Mutations in a nanobody against an Xre/MbcA/ParS-like antitoxin

Our target is the antitoxin Xre/MbcA/ParS-like toxin-binding domain-containing protein from Alphaproteobacteria: MAGSPKAVKGTVGTRRSSRTGHLASGQFSLAGSGSFVMRFMDTGGIVDVDRVADAFHMSKGQLAETAGLGAATVSKADRRTSPRAQTRVTEMLEIISRIREWAGGEAQAMAWYRSQPIPALDGRTPEALVKSGKAGAVRDYLDHLALGGFA

Here is the starting nanobody, numbered sequentially rather than by an antibody scheme: QVQLVESGGGLVQAGGSLRLSCAASGRTSRFSGMAWFRRAPGKEREFVAAITWSAGSTSYTDSVKGRFTISRDHAKNTVSLQMNSLRPEDTAVYYCAAKTIRIPTGEMTSSWGQGTRVTVSA

Predicted complex (target, then binder):
């Protein structure tokens, strides 16, 4: 009835640095979403909410509200790095990255994200949609805008 | 402005394959998407396929679904169209297009290449 000890082998998981391919695509990254989101990541690939708040001139509380997170979630290190917190902040940043050039800048993109009703989605804003777990609907809408109407 | 140059056209037998390529050059610009259109002899230009530049989402006209694949390469500023199981009715001049959108206004502009000819013999 003694529990079996877990075998802890000395196998070292191979850690690999970021691929240099990210750097090779740098010329295009001025328009790419990966380069934009990476500005906010630490070396472990975790989005740093302080950098996000600073970039958009927001308090951490404002960022939490925009991302649909509790204020304690963004202020506590172990909670801001949780899968849920990271998913919400990443979804927001990905959407902003997709449209920042269409909107004429990052500030304009954040304003659109927070304030622009989307008639096709019952007049809800991108922020409201992402907070309710419908980031996919926003992404589909953006795909629709980008794929149609070649004149 | 942006210049688009198509390549990869030619003569191929029915059932064969071709890969078209479109290179974008000029000023670095902010594309929302890129597309292929085609114009068959005596017909209007028609949509073939499009891809969103950032996300890579795609759209195809029904007659090419399952046979054609659009892709993009950010490093080379290119979009490609892999055309498999070609049929005589795919014979056309194929044009590359690039699109820019401004929000919230919805303003659009498009740039077009000069075309590359594809001929599919029976």
């Amino acid at each position: 009835m003694a529990g079996s000890p877990k075998a802890v082998k000395g196998t070292v998981g191979t850690r690999r640095s970021s691929r240099t391919g990210h750097l090779a695509s740098g010329q295009f990254s001025l328009a790419g979403s990966g380069s934009f989101v990476m500005r906010f990541m630490d070396t472990g690939g975790i989005v740093d909410v302080d950098r996000v708040a600073d970039a958009f001139h927001m308090s951490k509380g404002q960022l939490a509200e925009t991302a649909g997170l509790g204020a304690a979630t963004v202020s506590k290190a172990d909670r801001r790095t949780s899968p849920r917190a990271q998913t919400r902040v990443t979804e927001m940043l990905e959407i902003i990255s997709r449209i920042r050039e269409w909107a004429g800048g990052e500030a304009q993109a954040m304003a659109w994200y927070r304030s622009q009703p989307i008639p096709a989605l019952d007049g809800r804003t991108p922020e409201a949609l992402v907070k309710s777990g419908k980031a996919g609907a926003v992404r589909d809408y953006l795909d629709h805008l980008a794929l149609g109407g070649f004149a | 402005q942006v210049q688009l140059v198509e390549s990869g056209g030619g003569l191929v037998q029915a059932g064969g394959s071709l890969r078209l390529s479109c290179a974008a050059s000029g000023r670095t610009s902010r594309f929302s998407g890129m597309a292929w259109f085609r114009r068959a002899p005596g017909k209007e230009r028609e949509f073939v396929a499009a891809i969103t530049w950032s996300a890579g989402s795609t759209s195809y006209t029904d007659s090419v679904k399952g046979r054609f694949t659009i892709s993009r390469d950010h490093a080379k500023n290119t979009v490609s169209l892999q055309m498999n199981s070609l049929r005589p009715e795919d014979t056309a001049v194929y044009y590359c297009a690039a699109k820019t959108i401004r929000i919230p206004t919805g303003e659009m502009t498009s740039s077009w290449g000069q075309g590359t000819r594809v001929t599919v013999s029976a």

Every structure and binding outcome here is a prediction, with no affinity measurement behind it.

We begin in the binder's CDR3 with S110->I, and predicted affinity increases. The serine hydrogen bonds to the backbone of target A151, whereas isoleucine lies against target F150. Binder W112 loses its hold on A151, and binder R30 gains a hydrogen bond to the backbone of target E101. Covering an aromatic ring with a hydrophobic side chain plausibly outweighs the losses. We keep I110.

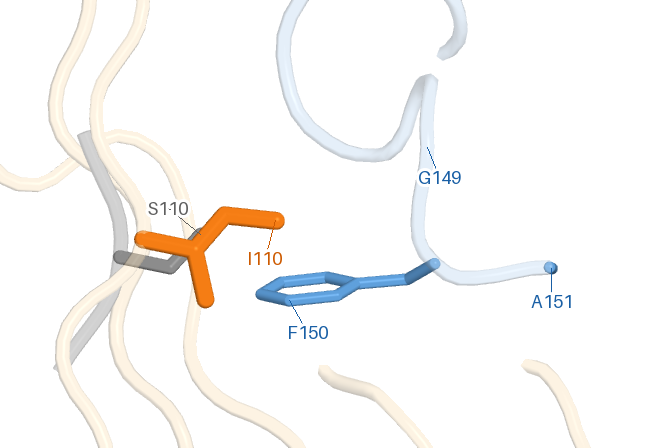
S110->I near target G149, F150 and A151, with the old side chain gray, the new one orange and target residues blue. The close-ups each come from a single predicted structure, whose polar contacts are dashed; the text goes by what most predictions agree on, which may be fewer bonds.

In CDR2, A50->V ranks lower than the best design so far. The alanine sits against target L147 and F150, and with valine the binder cannot be placed reliably. There may be too little room for two more methyl groups, so alanine stays.

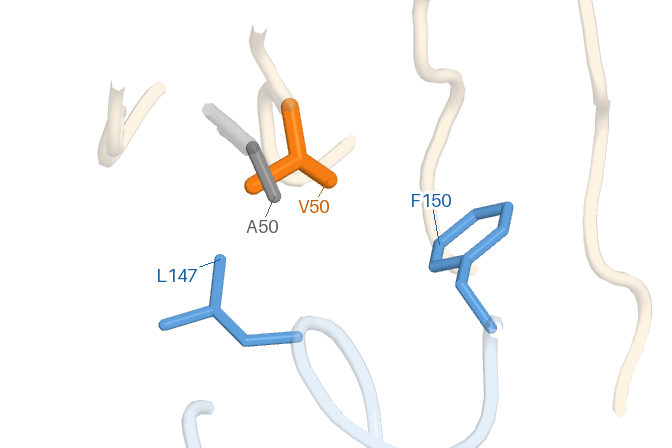
A50->V beside target L147 and F150.

Moving to CDR1, S32->I is predicted to weaken binding greatly. This serine nestles against target W102 and A146 and hydrogen bonds to the A146 backbone. The variant gives no dependable structure, but isoleucine is bulkier and has no hydroxyl, and either difference could matter. We retain serine.

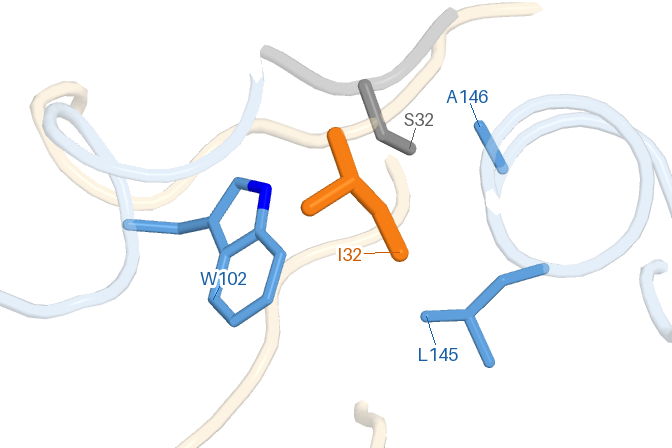
S32->I with target W102, L145 and A146.

With I103->F in CDR3, the modelled interaction gets much weaker. Isoleucine fits among target I99, W102, A103 and W112, while its backbone hydrogen bonds to that of W102. Phenylalanine leaves the binding mode uncertain. Both residues are hydrophobic, which suggests that this patch also selects for size and shape. I103 remains.

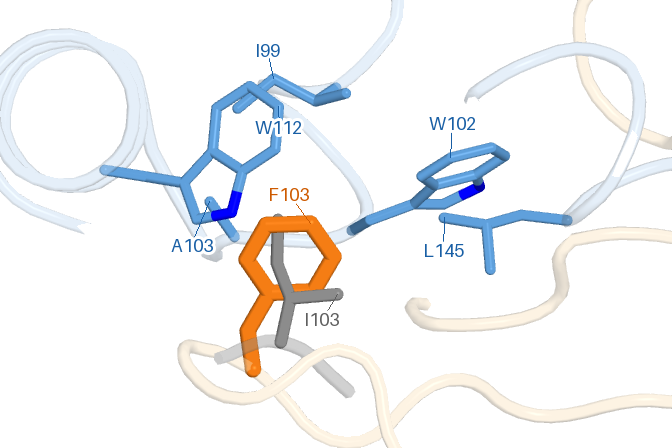
I103->F among target I99, W102, A103, W112 and L145.

Now take S57->H in CDR2, which leaves predicted affinity about the same. Serine hydrogen bonds to target D143. Histidine does too, and also leans against that aspartate as the binder shifts position. Either polar side chain seems adequate, and we continue with serine.

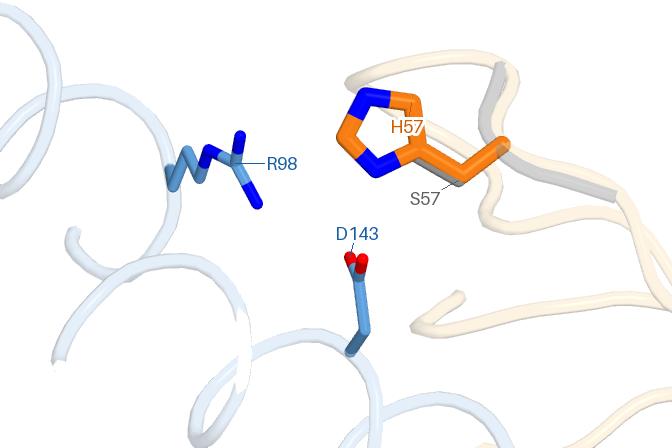
S57->H near target R98 and D143, with the old binder superimposed on the new pose.

For T52->W, also in CDR2, the predicted effect is strongly negative. Threonine is tucked against target D143, A146 and L147, and no convincing complex emerges with tryptophan. Its double ring is probably too large for a space that suits a short side chain, so threonine stays.

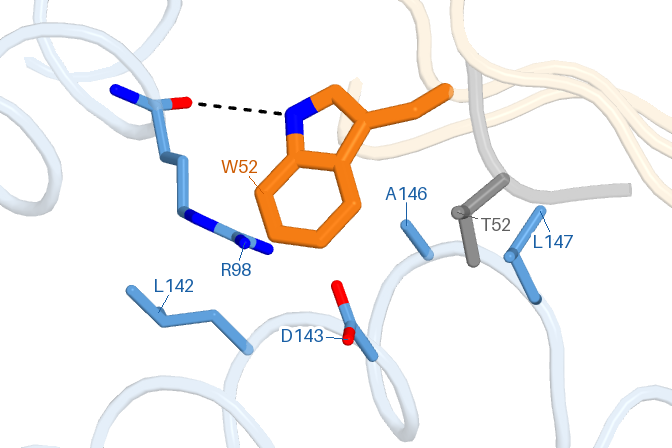
T52->W with target R98, L142, D143, A146 and L147.

Back in CDR3, M108->Y is predicted to strengthen binding greatly. Methionine only grazes target G148. Tyrosine lies across target G10, T11, V12 and G149, and its backbone hydrogen bonds to that of G10. The binder shifts, and its K99 now rests against G148. The broad ring may help hold a strand near the target's N terminus alongside its C-terminal tail, favoring the backbone pairing. We carry Y108 forward with I110.

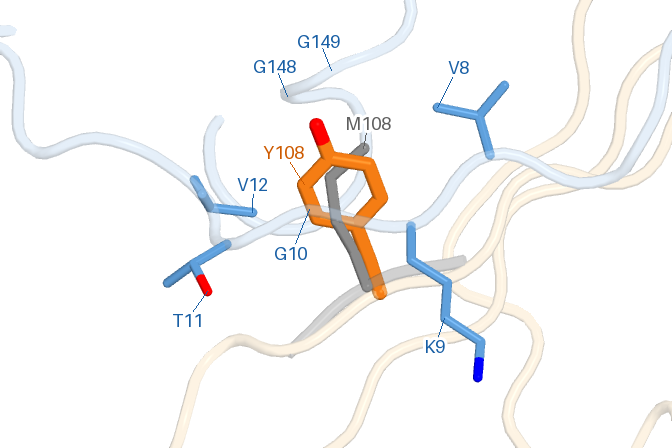
M108->Y beside target V8 through V12, G148 and G149, with the old binder overlaid on the new pose.

The next variant pairs S54->Y in CDR2 with T109->I in CDR3, and it ranks far lower. Both original residues make only light contact, S54 with target R98 and T109 with target A7, V8 and K9. Those contacts do not explain the drop, and the variant has no trustworthy structure. We cannot tell which mutation is responsible, and we keep neither.

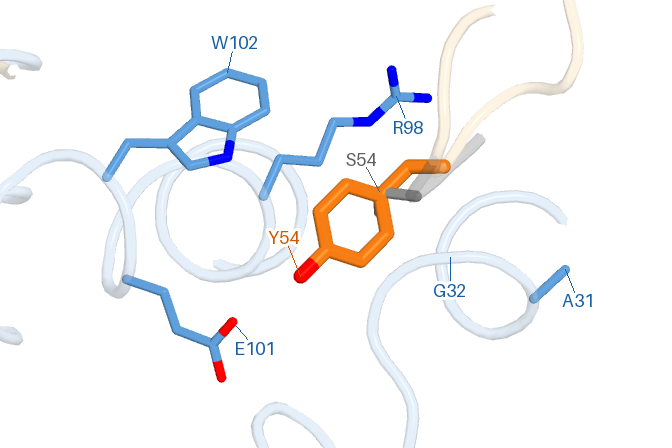
S54->Y near target A31, G32, R98, E101 and W102.

With P104->N in CDR3, predicted affinity decreases sharply. Proline rests on target Q116, while asparagine merely brushes target A103, and binder K99 loses contact with target A146. Proline restricts the backbone, so it may also shape the loop that presents the neighboring I103. We leave it in place.

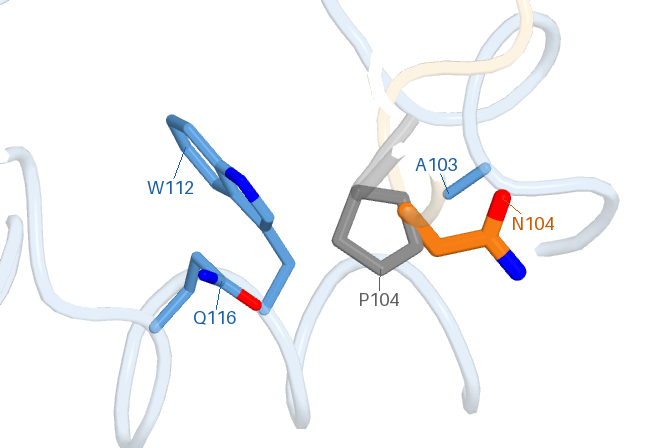
P104->N with target A103, W112 and Q116.

Two CDR1 mutations come together, G33->F and A35->V, and the modelled interaction gets far weaker. Glycine skims target A146, L147 and F150, whereas phenylalanine presses against target F28, A146 and F150. Valine, like alanine, meets F150. The binder shifts and gains contacts with target L23, F28 and E101, but its F31 loses a backbone hydrogen bond to target W102, and its S32 loses both bond and packing with A146. Added bulk may be pushing CDR1 off its anchors, though we cannot separate the two mutations. Both are dropped.

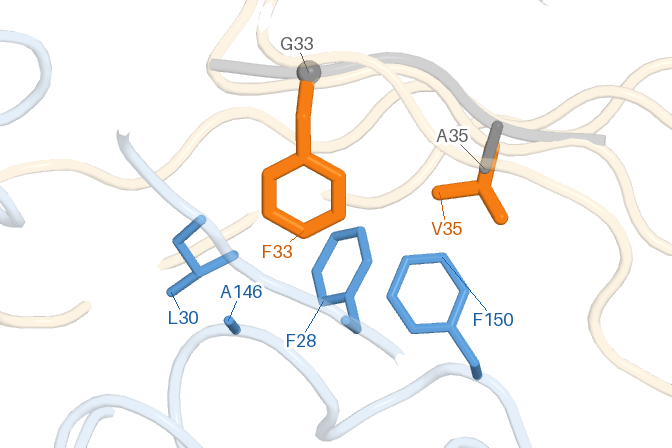
G33->F and A35->V near target F28, L30, A146 and F150, with the old binder superimposed on the new pose.

Combining R30->D in CDR1 with A55->E in CDR2 has a roughly neutral predicted effect. Aspartate gives up the arginine's hydrogen bond to the backbone of target E101, while glutamate sits against target R98, which alanine hardly reaches. Elsewhere, binder R27 gains a salt bridge to E101 and binder F47 meets target F150, but binder F31 loses its bond to target W102 and binder K99 its packing against target G148. The gains and losses may cancel, and we adopt neither mutation.

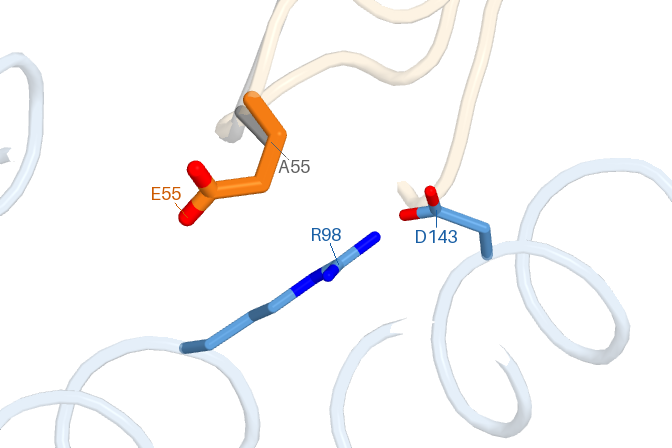
A55->E beside target R98 and D143.

Returning to CDR3, Y108->L ranks far below the best design so far. Tyrosine spans target G10 through V12 and G149, while the leucine variant finds no well-defined placement. Since methionine also does much worse than tyrosine, hydrophobicity alone seems insufficient, and the flat ring or its hydroxyl probably matters. Y108 stays.

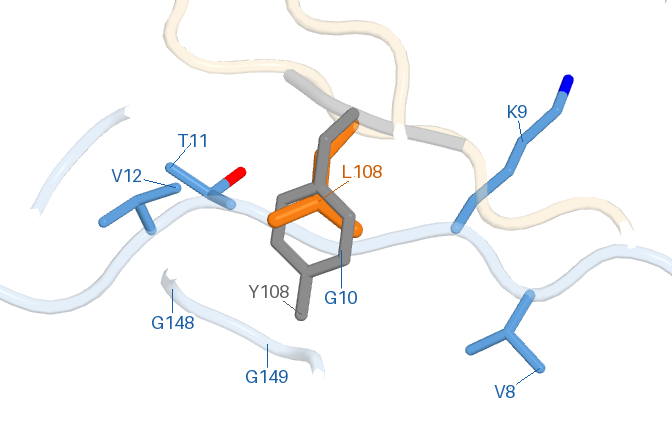
Y108->L near target V8 through V12, G148 and G149, with the variant overlaid on the earlier pose.

On its own, A55->D in CDR2 is predicted to weaken binding severely. Alanine makes only glancing contact with target F28, R98 and D143, and the aspartate complex is too uncertain to read. Charge alone is an incomplete explanation, because glutamate is tolerated here, at least alongside R30->D. Perhaps the shorter aspartate holds its charge too near D143. We keep alanine.

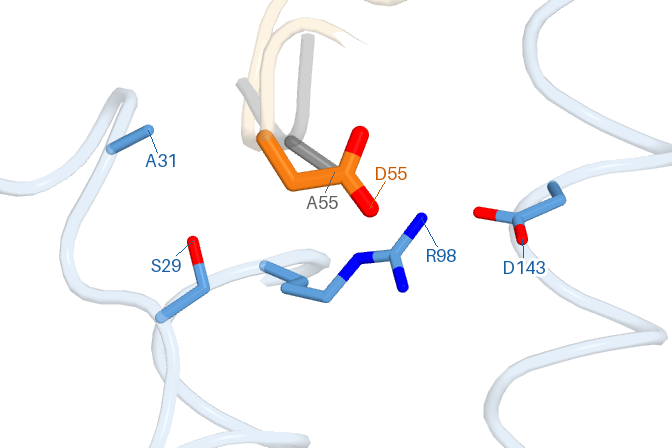
A55->D with target S29, A31, R98 and D143.

When S54->T in CDR2 is paired with I101->L in CDR3, the modelled interaction gets stronger. Serine scarcely reaches target R98, whereas threonine, with its extra methyl group, settles against target G32, S33 and R98. Leucine contacts target W102 and L145, just as isoleucine does. The new contacts are at position 54, but leucine could also fit better, so the credit belongs to the pair. Both are carried forward.

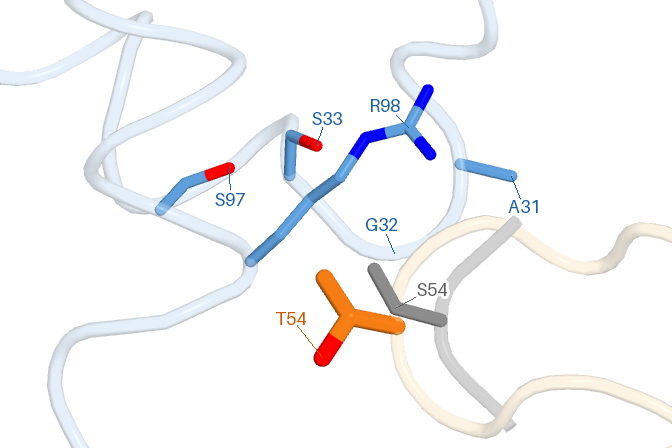
S54->T among target A31, G32, S33, S97 and R98.

For K99->T with T109->D, both in CDR3, predicted affinity decreases steeply. The lysine hydrogen bonds to the backbone of target L145 and G148 and lies along A146 and F150, while the original threonine touches target K9. The variant yields no reliable arrangement. A threonine at 99 is probably too short to make the lysine's bonds, although the aspartate may contribute to the loss. Neither is kept.

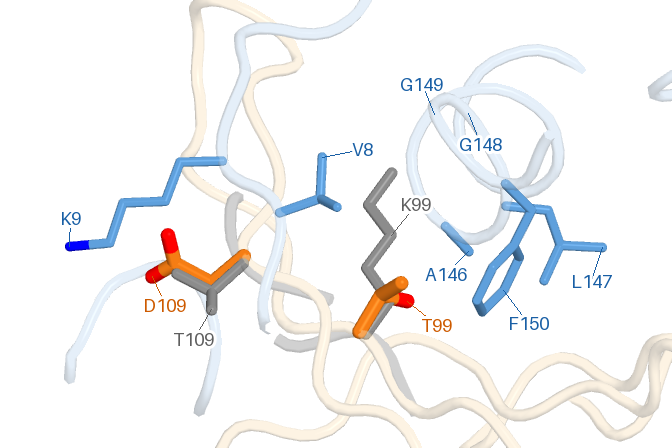
K99->T and T109->D near target V8, K9 and A146 through F150, with the variant overlaid on the earlier pose.

In CDR1, S32->F ranks much lower. The serine is still hydrogen bonded to the backbone of target A146 and close against target W102, and with phenylalanine the binder's position is unresolved. Together with the isoleucine result, this suggests a tight site unsuited to large hydrophobic groups. Serine stays.

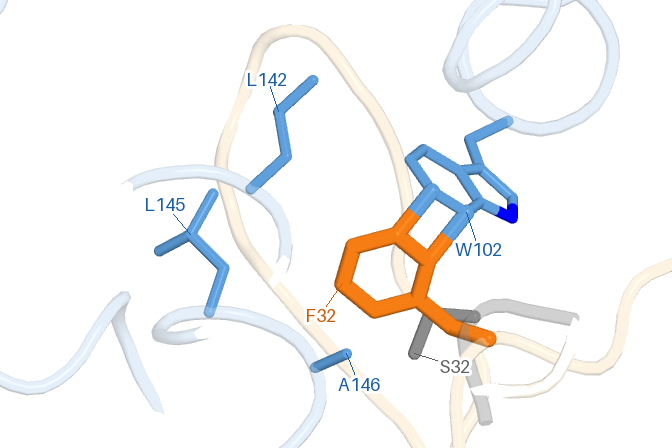
S32->F with target W102, L142, L145 and A146.

The CDR2 mutation I51->L leaves the modelled interaction essentially unchanged. Either side chain makes only marginal contact with target L147, so moving the branch point presumably alters little at the interface. We retain isoleucine.

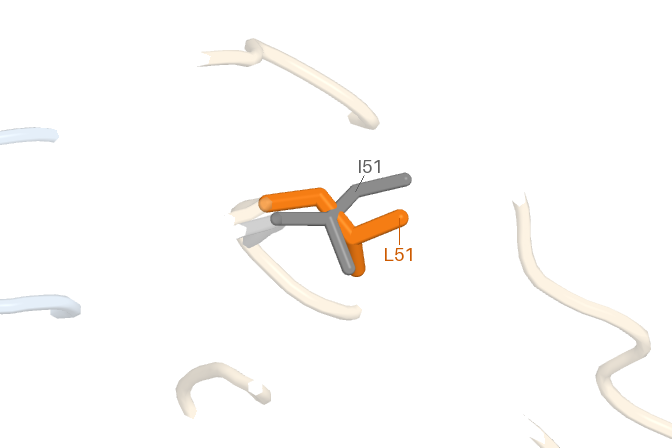
I51->L, with no target residue close enough to be drawn.

At the base of CDR3, A97->K has a large negative predicted effect. Alanine sits against the ring of target F150, and lysine gives no credible bound structure. A long, charged side chain would probably crowd this nonpolar contact and be costly to bury. Alanine remains.

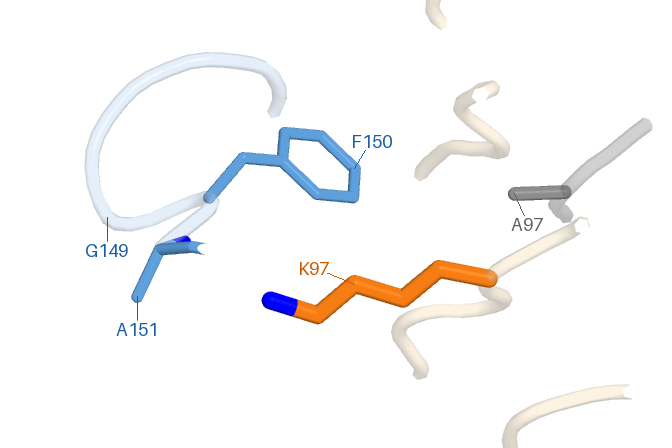
A97->K near target G149, F150 and A151.

That leaves us with the best design overall, carrying S54->T, I101->L, M108->Y and S110->I. It ranks far higher than the start, and its interface is predicted with confidence.

Its sequence is: QVQLVESGGGLVQAGGSLRLSCAASGRTSRFSGMAWFRRAPGKEREFVAAITWTAGSTSYTDSVKGRFTISRDHAKNTVSLQMNSLRPEDTAVYYCAAKTLRIPTGEYTISWGQGTRVTVSA

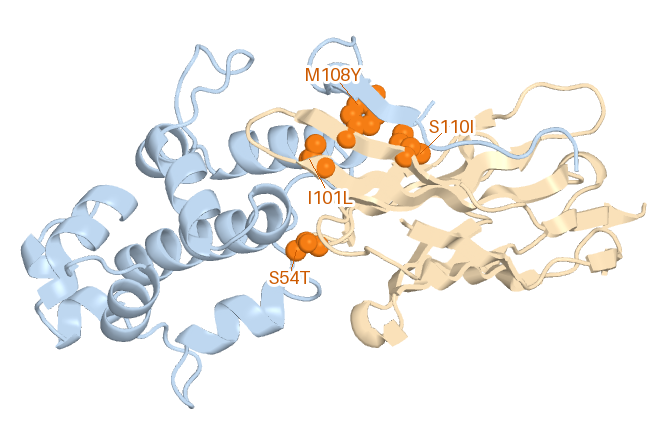
The whole final complex, with the target pale blue, the binder pale orange and side chains that differ from the start as orange spheres.

So what does this target want from a binder? The predictions favor a nonpolar cradle for target F150, built from the binder's small A35 and A97 and larger F37 and I110. Beside it, they favor the long lysine at binder position 99, which reaches the backbone of target L145 and G148. Around target W102, they favor aliphatic side chains at binder positions 101 and 103, and a small, polar serine at 32 that bonds to target A146.

They also favor a CDR3 that runs along the target's strand, with binder G106, Y108 and I110 pairing backbones with target V12, G10 and V8. Tyrosine is strongly preferred at 108, as is proline at 104 earlier in the loop. In CDR2, compact residues do well: A50 and T52 against target L147, T54 near target R98 (tested only with L101), and a hydrogen bonding side chain at 57 for target D143.

The predictions argue against added bulk at binder positions 32, 50, 52 and 103, or at 33 and 35 together, and against lysine at 97, aspartate at 55 and leucine at 108. They favor larger side chains where there is open target surface to reach, and the existing size where the fit is already close.